# Side-chain replacements in an antibody Fv against HypC

The starting design was an antibody Fv modelled against the hydrogenase assembly protein HypC, with its heavy and light chains covering neighboring patches of the target.

Target sequence: MCLGIPVKVVEIKGKQGIGDIGGVRREVDLRFLEDVKVGDYVILHAGFAIQKLNEEEAKETLSFLEKMNM

Starting design: VH: QVQLVQSGAEVKKPGASVKVSCKASGYTFTDHIMNWMRQAPGQGLEWMGWILPFLGKTTYADKFQGRVTFTLDTSISTAYMELSRLRSDDTAVYYCARENVGSYAFDYWGQGTLVTVSS VL: DVVMTQSPLSLPVTLGQPASISCRSSQSLLMIYGDYDLHWYLQKPGQSPQLLIYLASNRASGVPDRFSGSGSGTDFTLKISRVEAEDVGVYYCMQNLWEEATFGQGTKLEIK

Here is the predicted structure of the unmutated complex.
């Protein structure tokens, strides 16, 4: 089990998406999640989006990551 | 290196079920989607669905919904495909194949398992 | 479902001559980063399918350079520059971008 990294979905096409964290874009596989929309936050494992974060969870995770980037 | 080894041939009667195993080695089993295909004698390849071992999440082709189930035993790196209520037109070679991360290609295939359904 | 249409379905070829196989999809296979989600497999007699070309134009490991893939959007081609006896078998194209992966009908290559 690895600690999930939240990324913001910025583009979606078929099974594919592009996630963004801190301005860094990466390919994500969205096939496991339903109703993902651009602007949603997801947790990645091995390139797969495995969980959609609710608004509160996303804010908390992003705040934590901001502290660690310093 | 990467190897997928499937269980042996099966002969079944209509109405029965069959369970085909696919044992993986040479890679991290939980990090790759496993796909299942079949090929009727003299016919083309037909996709049946996939399973992600990490989550146990599955997708089944519409044609097989309600008759096929994919399962796992991650302790022995093995995937299973079970097809129920067999009909004579389910006679085919069944394949497992690993999906390459990033390319979506099926880069390694099992040797195939012949399932014969005859009355 | 994305329909994959191959032509020809039967391809007799003289040894040493070129061969060409077409695959057309009912929807664009363009991926977000500009590659195409189109793959070619060869199934030799009595064997499992093996990956030949991935992402339209990349040869899989160990595949001879006489094999090449090309195309874009919905129209793709596999070419063999000089057919050898070991190239006999059935060639399949496949897409895996959309919800259900789908294969073309297969092209049986034979030496005449």
């Amino acid at each position: 089990m690895c600690l999930g990294i939240p990324v913001k979905v910025v583009e979606i096409k078929g099974k594919q998406g592009i996630g963004d964290i801190g301005g860094v874009r990466r390919e994500v596989d969205l096939r496991f999640l339903e109703d993902v929309k651009v602007g949603d936050y997801v947790i990645l494992h091995a390139g797969f989006a495995i969980q959609k974060l609710n608004e509160e969870e996303a804010k908390e995770t992003l705040s934590f990551l901001e502290k660690m980037n310093m | 290196q990467v190897q997928l080894v499937q269980s042996g041939a099966e002969v079944k009667k209509p109405g029965a079920s069959v369970k085909v195993s696919c044992k993986a080695s040479g890679y991290t089993f939980t990090d790759h989607i496993m796909n299942w295909m079949r090929q009727a004698p003299g016919q083309g390849l037909e996709w049946m669905g996939w399973i992600l071992p990490f989550l146990g999440k599955t997708t089944y082709a519409d044609k097989f919904q309600g008759r096929v189930t994919f399962t796992l035993d991650t302790s022995i790196s093995t995937a299973y495909m079970e097809l129920s209520r067999l009909r004579s037109d389910d006679t085919a070679v069944y394949y497992c194949a690993r999906e390459n991360v990033g390319s979506y290609a099926f880069d390694y295939w099992g040797q195939g398992t012949l399932v014969t359904v005859s009355s | 479902d994305v329909v994959m249409t191959q032509s020809p379905l039967s391809l007799p070829v003289t040894l040493g001559q070129p061969a060409s196989i077409s695959c057309r999809s009912s929807q664009s296979l363009l991926m977000i980063y500009g590659d195409y989600d189109l793959h070619w497999y060869l199934q030799k007699p009595g064997q499992s399918p093996q990956l030949l070309i991935y992402l339209a134009s990349n040869r899989a490991s160990g595949v001879p350079d006489r094999f090449s893939g090309s195309g874009s959007g919905t129209d793709f081609t596999l070419k063999i520059s000089r057919v050898e006896a070991e190239d006999v078998g059935v060639y399949y194209c496949m897409q895996n971008l959309w919800e259900e992966a789908t294969f073309g009908q297969g092209t049986k290559l034979e030496i005449k």

Residues are numbered sequentially along each chain, not by an antibody convention. All structures were predicted, and every binding outcome was computed from them rather than measured.

Heavy I33, W50, L52 and K57 gathered around target F32, a loop residue, while heavy F54 and L55 met target H45 and I50, respectively. Heavy E99 formed a salt bridge with target R31 but lay near the like-charged D29. The light chain's CDR-L1 rested on the target's strands, and its CDR-L3 hydrogen-bonded to target K15.

## Round 1

With I to M at light position 32 and E to Y at light position 99, the predicted grip on the target neither tightened nor loosened. Light I32 had lain across target E11, K13, Q16, G17 and I18, whereas light E99 only grazed K15. Neither new side chain could be placed reliably, leaving the tie unexplained. The starting design remained the running best.

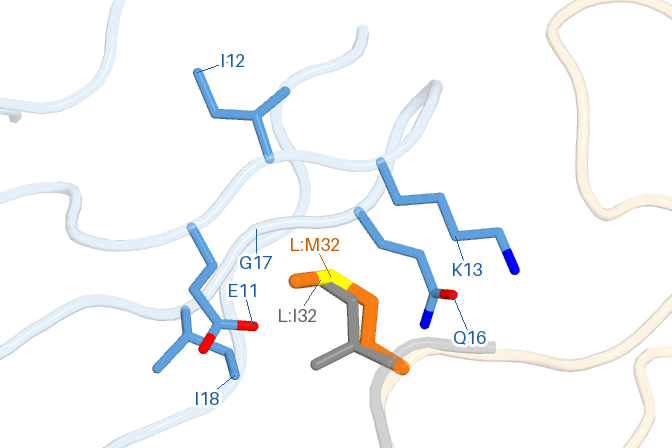
I to M at light position 32 near target E11, K13, Q16 and I18, with the old side chain gray, the new one orange and target residues blue. Only one of the repeated predictions is pictured each time, with dashes for its possible hydrogen bonds; the text follows the consensus of the predictions, so the two can differ.

## Round 2

With E to A at light position 99 in place, the binder was predicted to match the running best. Both side chains merely brushed target K15, suggesting that this CDR-L3 position contributed little. Heavy D31 gained a hydrogen bond to target H45 without evident benefit, and the replacement was dropped.

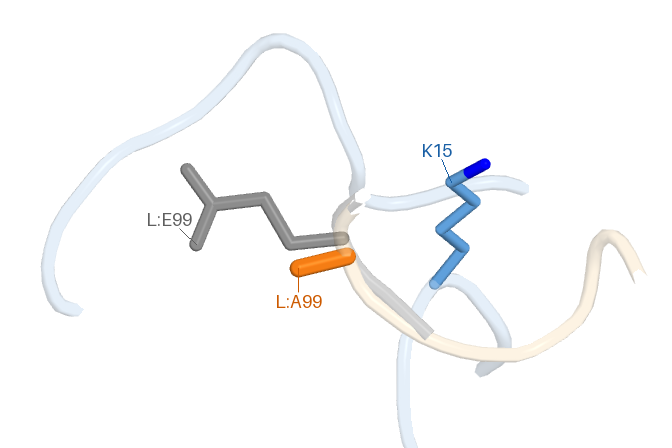
E to A at light position 99, beside target K15.

## Round 3

Y to S at heavy position 104 weakened predicted binding. This CDR-H3 tyrosine had rested against target Q16. Serine's placement was uncertain, but so small a side chain probably could not cover the same surface as the ring. Tyrosine stayed.

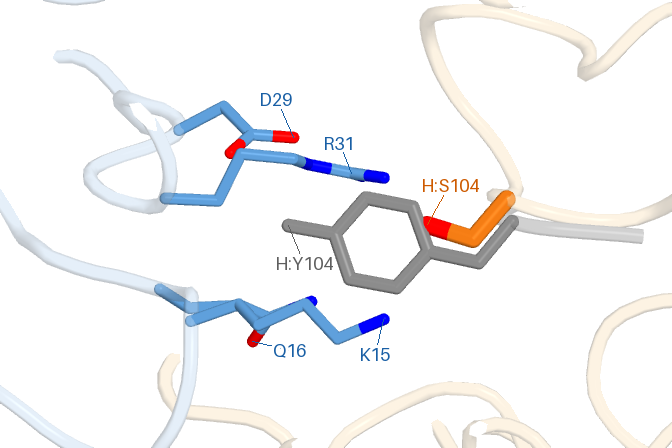
Y to S at heavy position 104, with target K15, Q16, D29 and R31.

## Round 4

For the binder carrying F to Q at heavy position 54, the modelled association was on par with the running best. Glutamine preserved this CDR-H2 position's contact with target H45 and added a hydrogen bond to it. That bond may simply have offset the loss of the aromatic ring, and phenylalanine was retained.

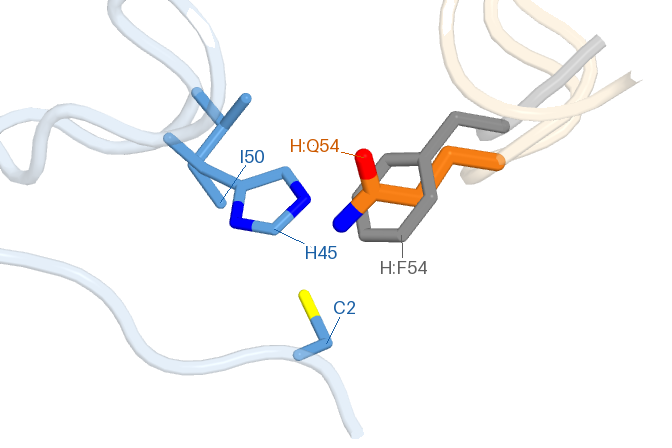
F to Q at heavy position 54, with target C2, H45 and I50.

## Round 5

When Y to W at light position 33 was introduced, computed binding held steady. The CDR-L1 tyrosine had leaned on target I18 and E27, but tryptophan had no well-defined placement. The larger ring offered no apparent advantage and was not kept.

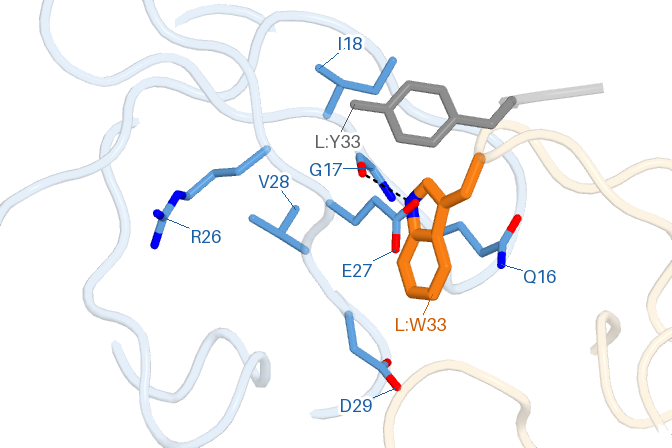
Y to W at light position 33, with target I18, E27 and their neighbors.

## Round 6

With M to H at light position 31, the predicted grip loosened. Methionine, in CDR-L1, had lain against target Q16. A rigid, polar ring may have fitted less well than that flexible chain, although histidine's position was too uncertain to tell. Methionine stayed.

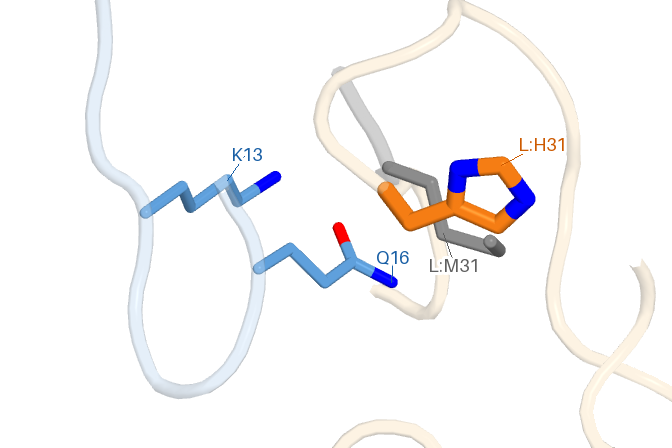
M to H at light position 31, with target K13 and Q16.

## Round 7

With Y to R at heavy position 104 and I to T at light position 32 in place, the binder matched the running best in the predictions. Both original residues had touched target Q16, and neither successor could be located with confidence. The contacts therefore did not explain the tie, which did not show either replacement to be harmless alone. Neither was kept.

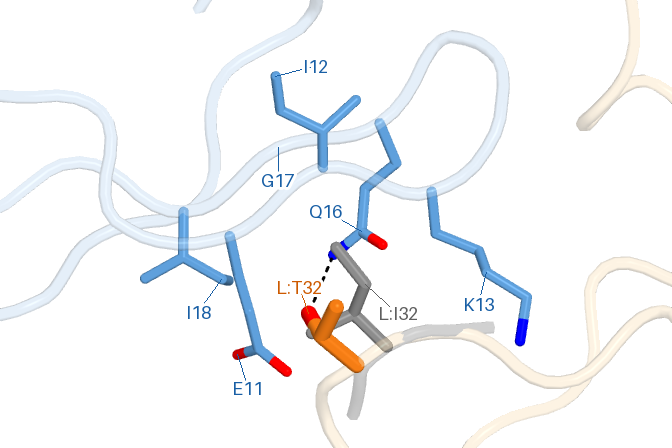
I to T at light position 32, with target E11 to K13 and Q16 to I18.

## Round 8

Together, I to V at heavy position 33 and Y to N at light position 33 greatly improved predicted binding. In CDR-H1, isoleucine had contacted target R31, F32 and F48, whereas the shorter valine met only F32. In CDR-L1, asparagine gave up tyrosine's contact with target I18 but stayed against E27 and hydrogen-bonded to it.

Elsewhere, heavy D31 engaged target H45 and A46, while light L97 lost its backbone hydrogen bond to target K15. Valine may have eased crowding, and an amide is a good donor to a carboxylate, but the two effects could not be separated. This variant became the running best.

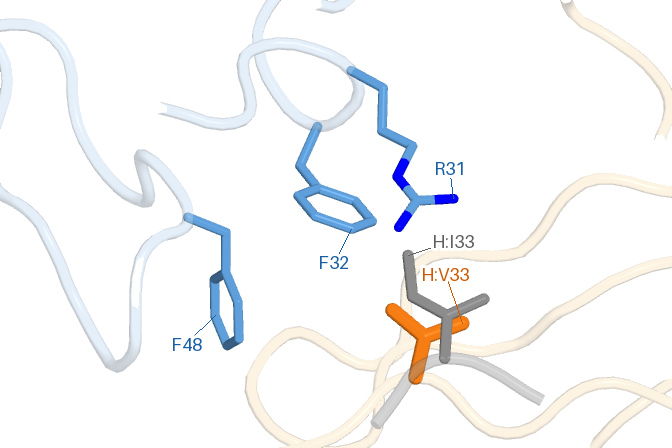
I to V at heavy position 33, with target R31, F32 and F48.

## Round 9

For the binder carrying W to Q at light position 98, the modelled association was favored over the running best. By now this CDR-L3 tryptophan only skimmed target K15, as did glutamine. Heavy Y104 lost contact with target K15, and light L97 with target Q16, so the contacts offered no explanation for the gain. Glutamine was carried forward.

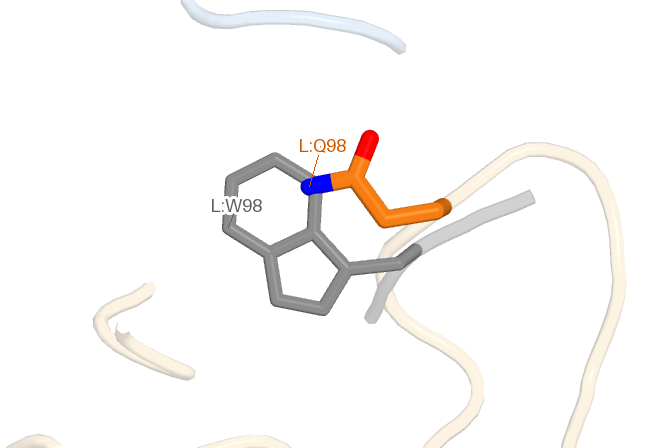
W to Q at light position 98, with no target residue close enough to draw.

## Round 10

Introducing L to T at heavy position 55 left expected binding steady. Both residues reached target I50 from CDR-H2, suggesting that this contact tolerated a smaller, more polar side chain. The running best kept leucine.

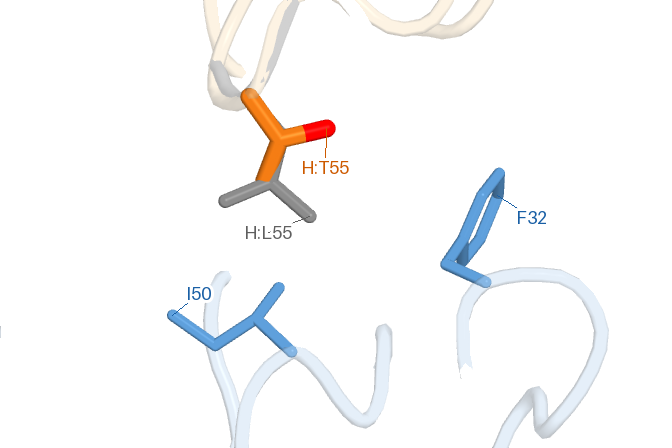
L to T at heavy position 55, with target F32 and I50.

## Round 11

With Y to N at heavy position 104 and M to S at light position 31, the computed grip loosened. Tyrosine had by then settled against target R31, and methionine against Q16, but their shorter successors scarcely reached those partners. Lost packing was a plausible cause, consistent with rounds 3 and 6, though each replacement's share was unknown. Both were discarded.

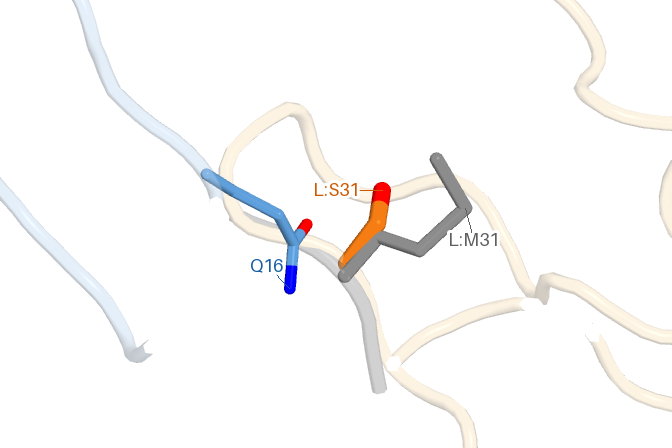
M to S at light position 31, beside target Q16.

## Round 12

With V to M at heavy position 33 in place, the binder was predicted to underperform the running best by a wide margin. Where valine met only target F32, methionine also reached R31 and F48, as isoleucine once had. More contact was thus no guarantee of a better fit: the site probably had comfortable room only for a compact side chain. Valine stayed.

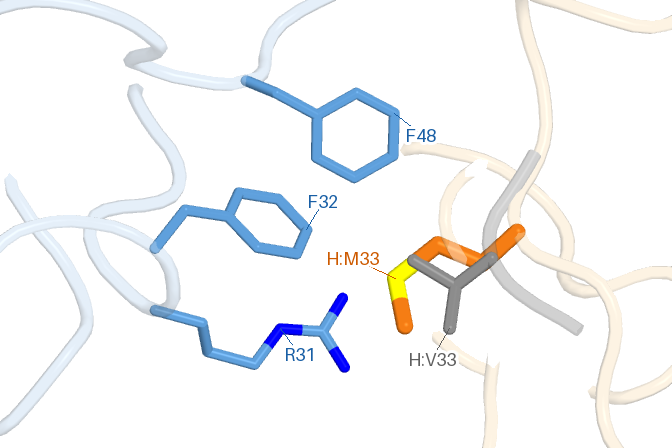
V to M at heavy position 33, with target R31, F32 and F48.

## Round 13

E to D at heavy position 99, combined with N to D at light position 33, sharply weakened predicted binding. In CDR-H3, heavy D99 kept the salt bridge to target R31 and no longer sat close to D29. Light D33, however, exchanged a hydrogen bond to target E27 for a negative charge beside it. Repulsion there seemed the likelier cause, although it was not tested alone. Neither replacement was kept.

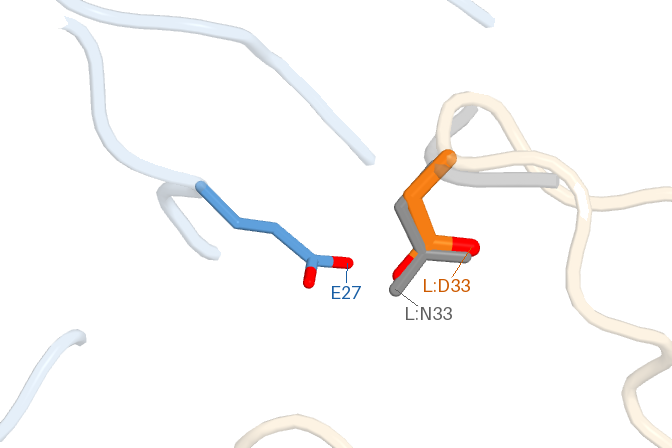
N to D at light position 33, beside target E27.

## Round 14

For the binder carrying I to T at light position 32 as its only new replacement, the modelled association was strongly disfavored relative to the running best. Threonine still touched target K13, Q16 and I18, but lost E11, I12, G17 and the backbone hydrogen bond to Q16. Isoleucine's larger nonpolar surface apparently seated the loop in this design, and it stayed. The tie in round 7 may have reflected the different background or the accompanying arginine.

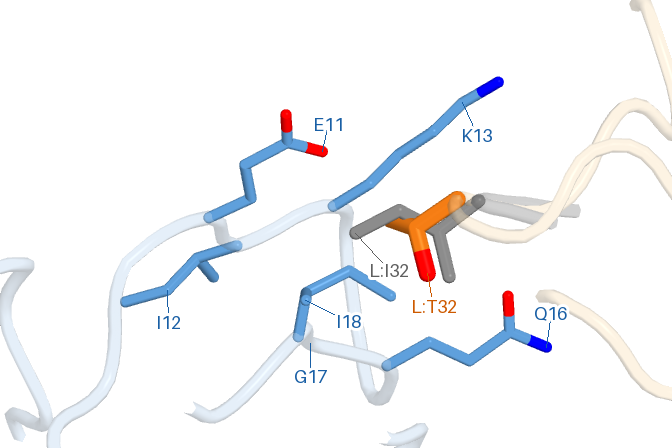
I to T at light position 32, with target E11, I12, K13, Q16, G17 and I18.

## Round 15

When T to S at heavy position 30 and D to E at heavy position 31 were introduced, predicted binding held steady. In CDR-H1, serine lost threonine's faint contacts with target H45 and F48. Glutamate reproduced aspartate's hydrogen bond to target H45 and contact with A46, which probably accounted for the tie. The running best was unchanged.

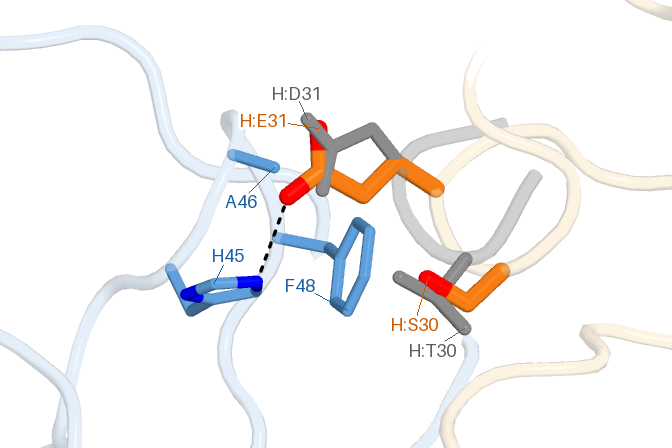
D to E at heavy position 31 and T to S at heavy position 30, with target H45, A46 and F48.

## Round 16

With W to Y at heavy position 50 and L to F at heavy position 52, the predicted grip tightened. Both CDR-H2 positions kept their target partners: R31 and F32 for the first, F32 and F48 for the second. Heavy L55 now touched target F32, heavy K57 hydrogen-bonded to that residue's backbone, and the backbone of heavy T30 bonded to target H45. Heavy Y104 and light M31 lost their packing on target R31 and Q16, respectively.

Redistributing aromatic bulk may have settled the loop more snugly around target F32, though neither replacement could be credited alone. Both were carried forward.

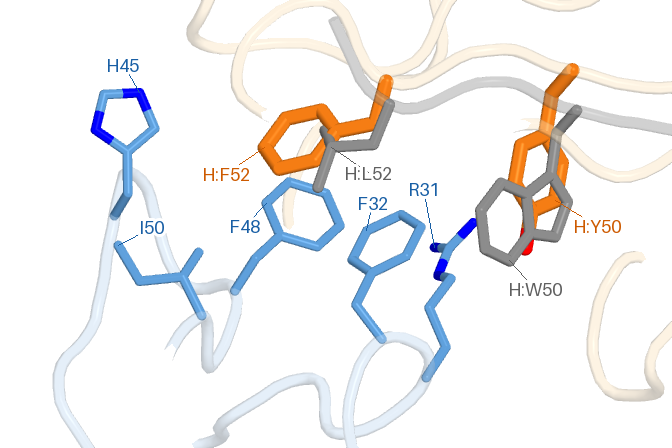
L to F at heavy position 52 and W to Y at heavy position 50, with target R31, F32, H45, F48 and I50.

## The final design

The best design overall came from round 16. It carried heavy V33, Y50 and F52 with light N33 and Q98, had a confidently modelled interface, and was predicted to bind far better than the start.

Final sequence: VH: QVQLVQSGAEVKKPGASVKVSCKASGYTFTDHVMNWMRQAPGQGLEWMGYIFPFLGKTTYADKFQGRVTFTLDTSISTAYMELSRLRSDDTAVYYCARENVGSYAFDYWGQGTLVTVSS VL: DVVMTQSPLSLPVTLGQPASISCRSSQSLLMINGDYDLHWYLQKPGQSPQLLIYLASNRASGVPDRFSGSGSGTDFTLKISRVEAEDVGVYYCMQNLQEEATFGQGTKLEIK

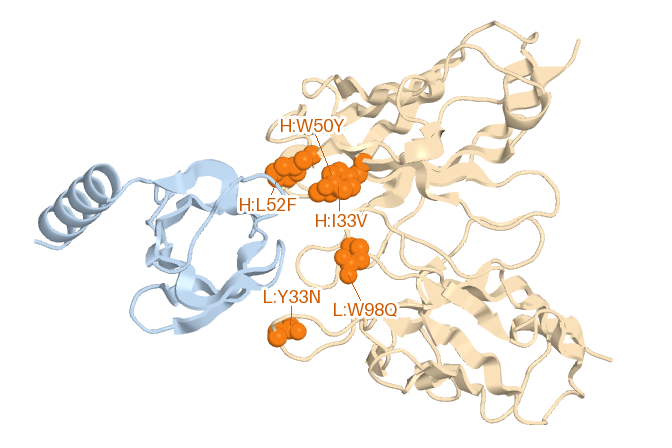
The final complex, with the target pale blue, the binder pale orange and side chains that differ from the start as orange spheres.

## What the predictions favored

Around target R31, F32 and F48, the predictions favored a compact nonpolar residue at heavy 33 and the pairing of tyrosine and phenylalanine at heavy 50 and 52. Acidic residues at heavy 99 and 31 partnered target R31 and H45. On the target's strands, they favored isoleucine at light 32 and a neutral hydrogen-bond donor at light 33, facing target E27. Glutamine was preferred to tryptophan at light 98, for no clear structural reason.

The predictions argued against a long side chain at heavy 33, threonine at light 32 in the later designs, and probably a negative charge beside target E27. They also discouraged trading heavy Y104 for a small polar residue, or light M31 for the polar residues tried.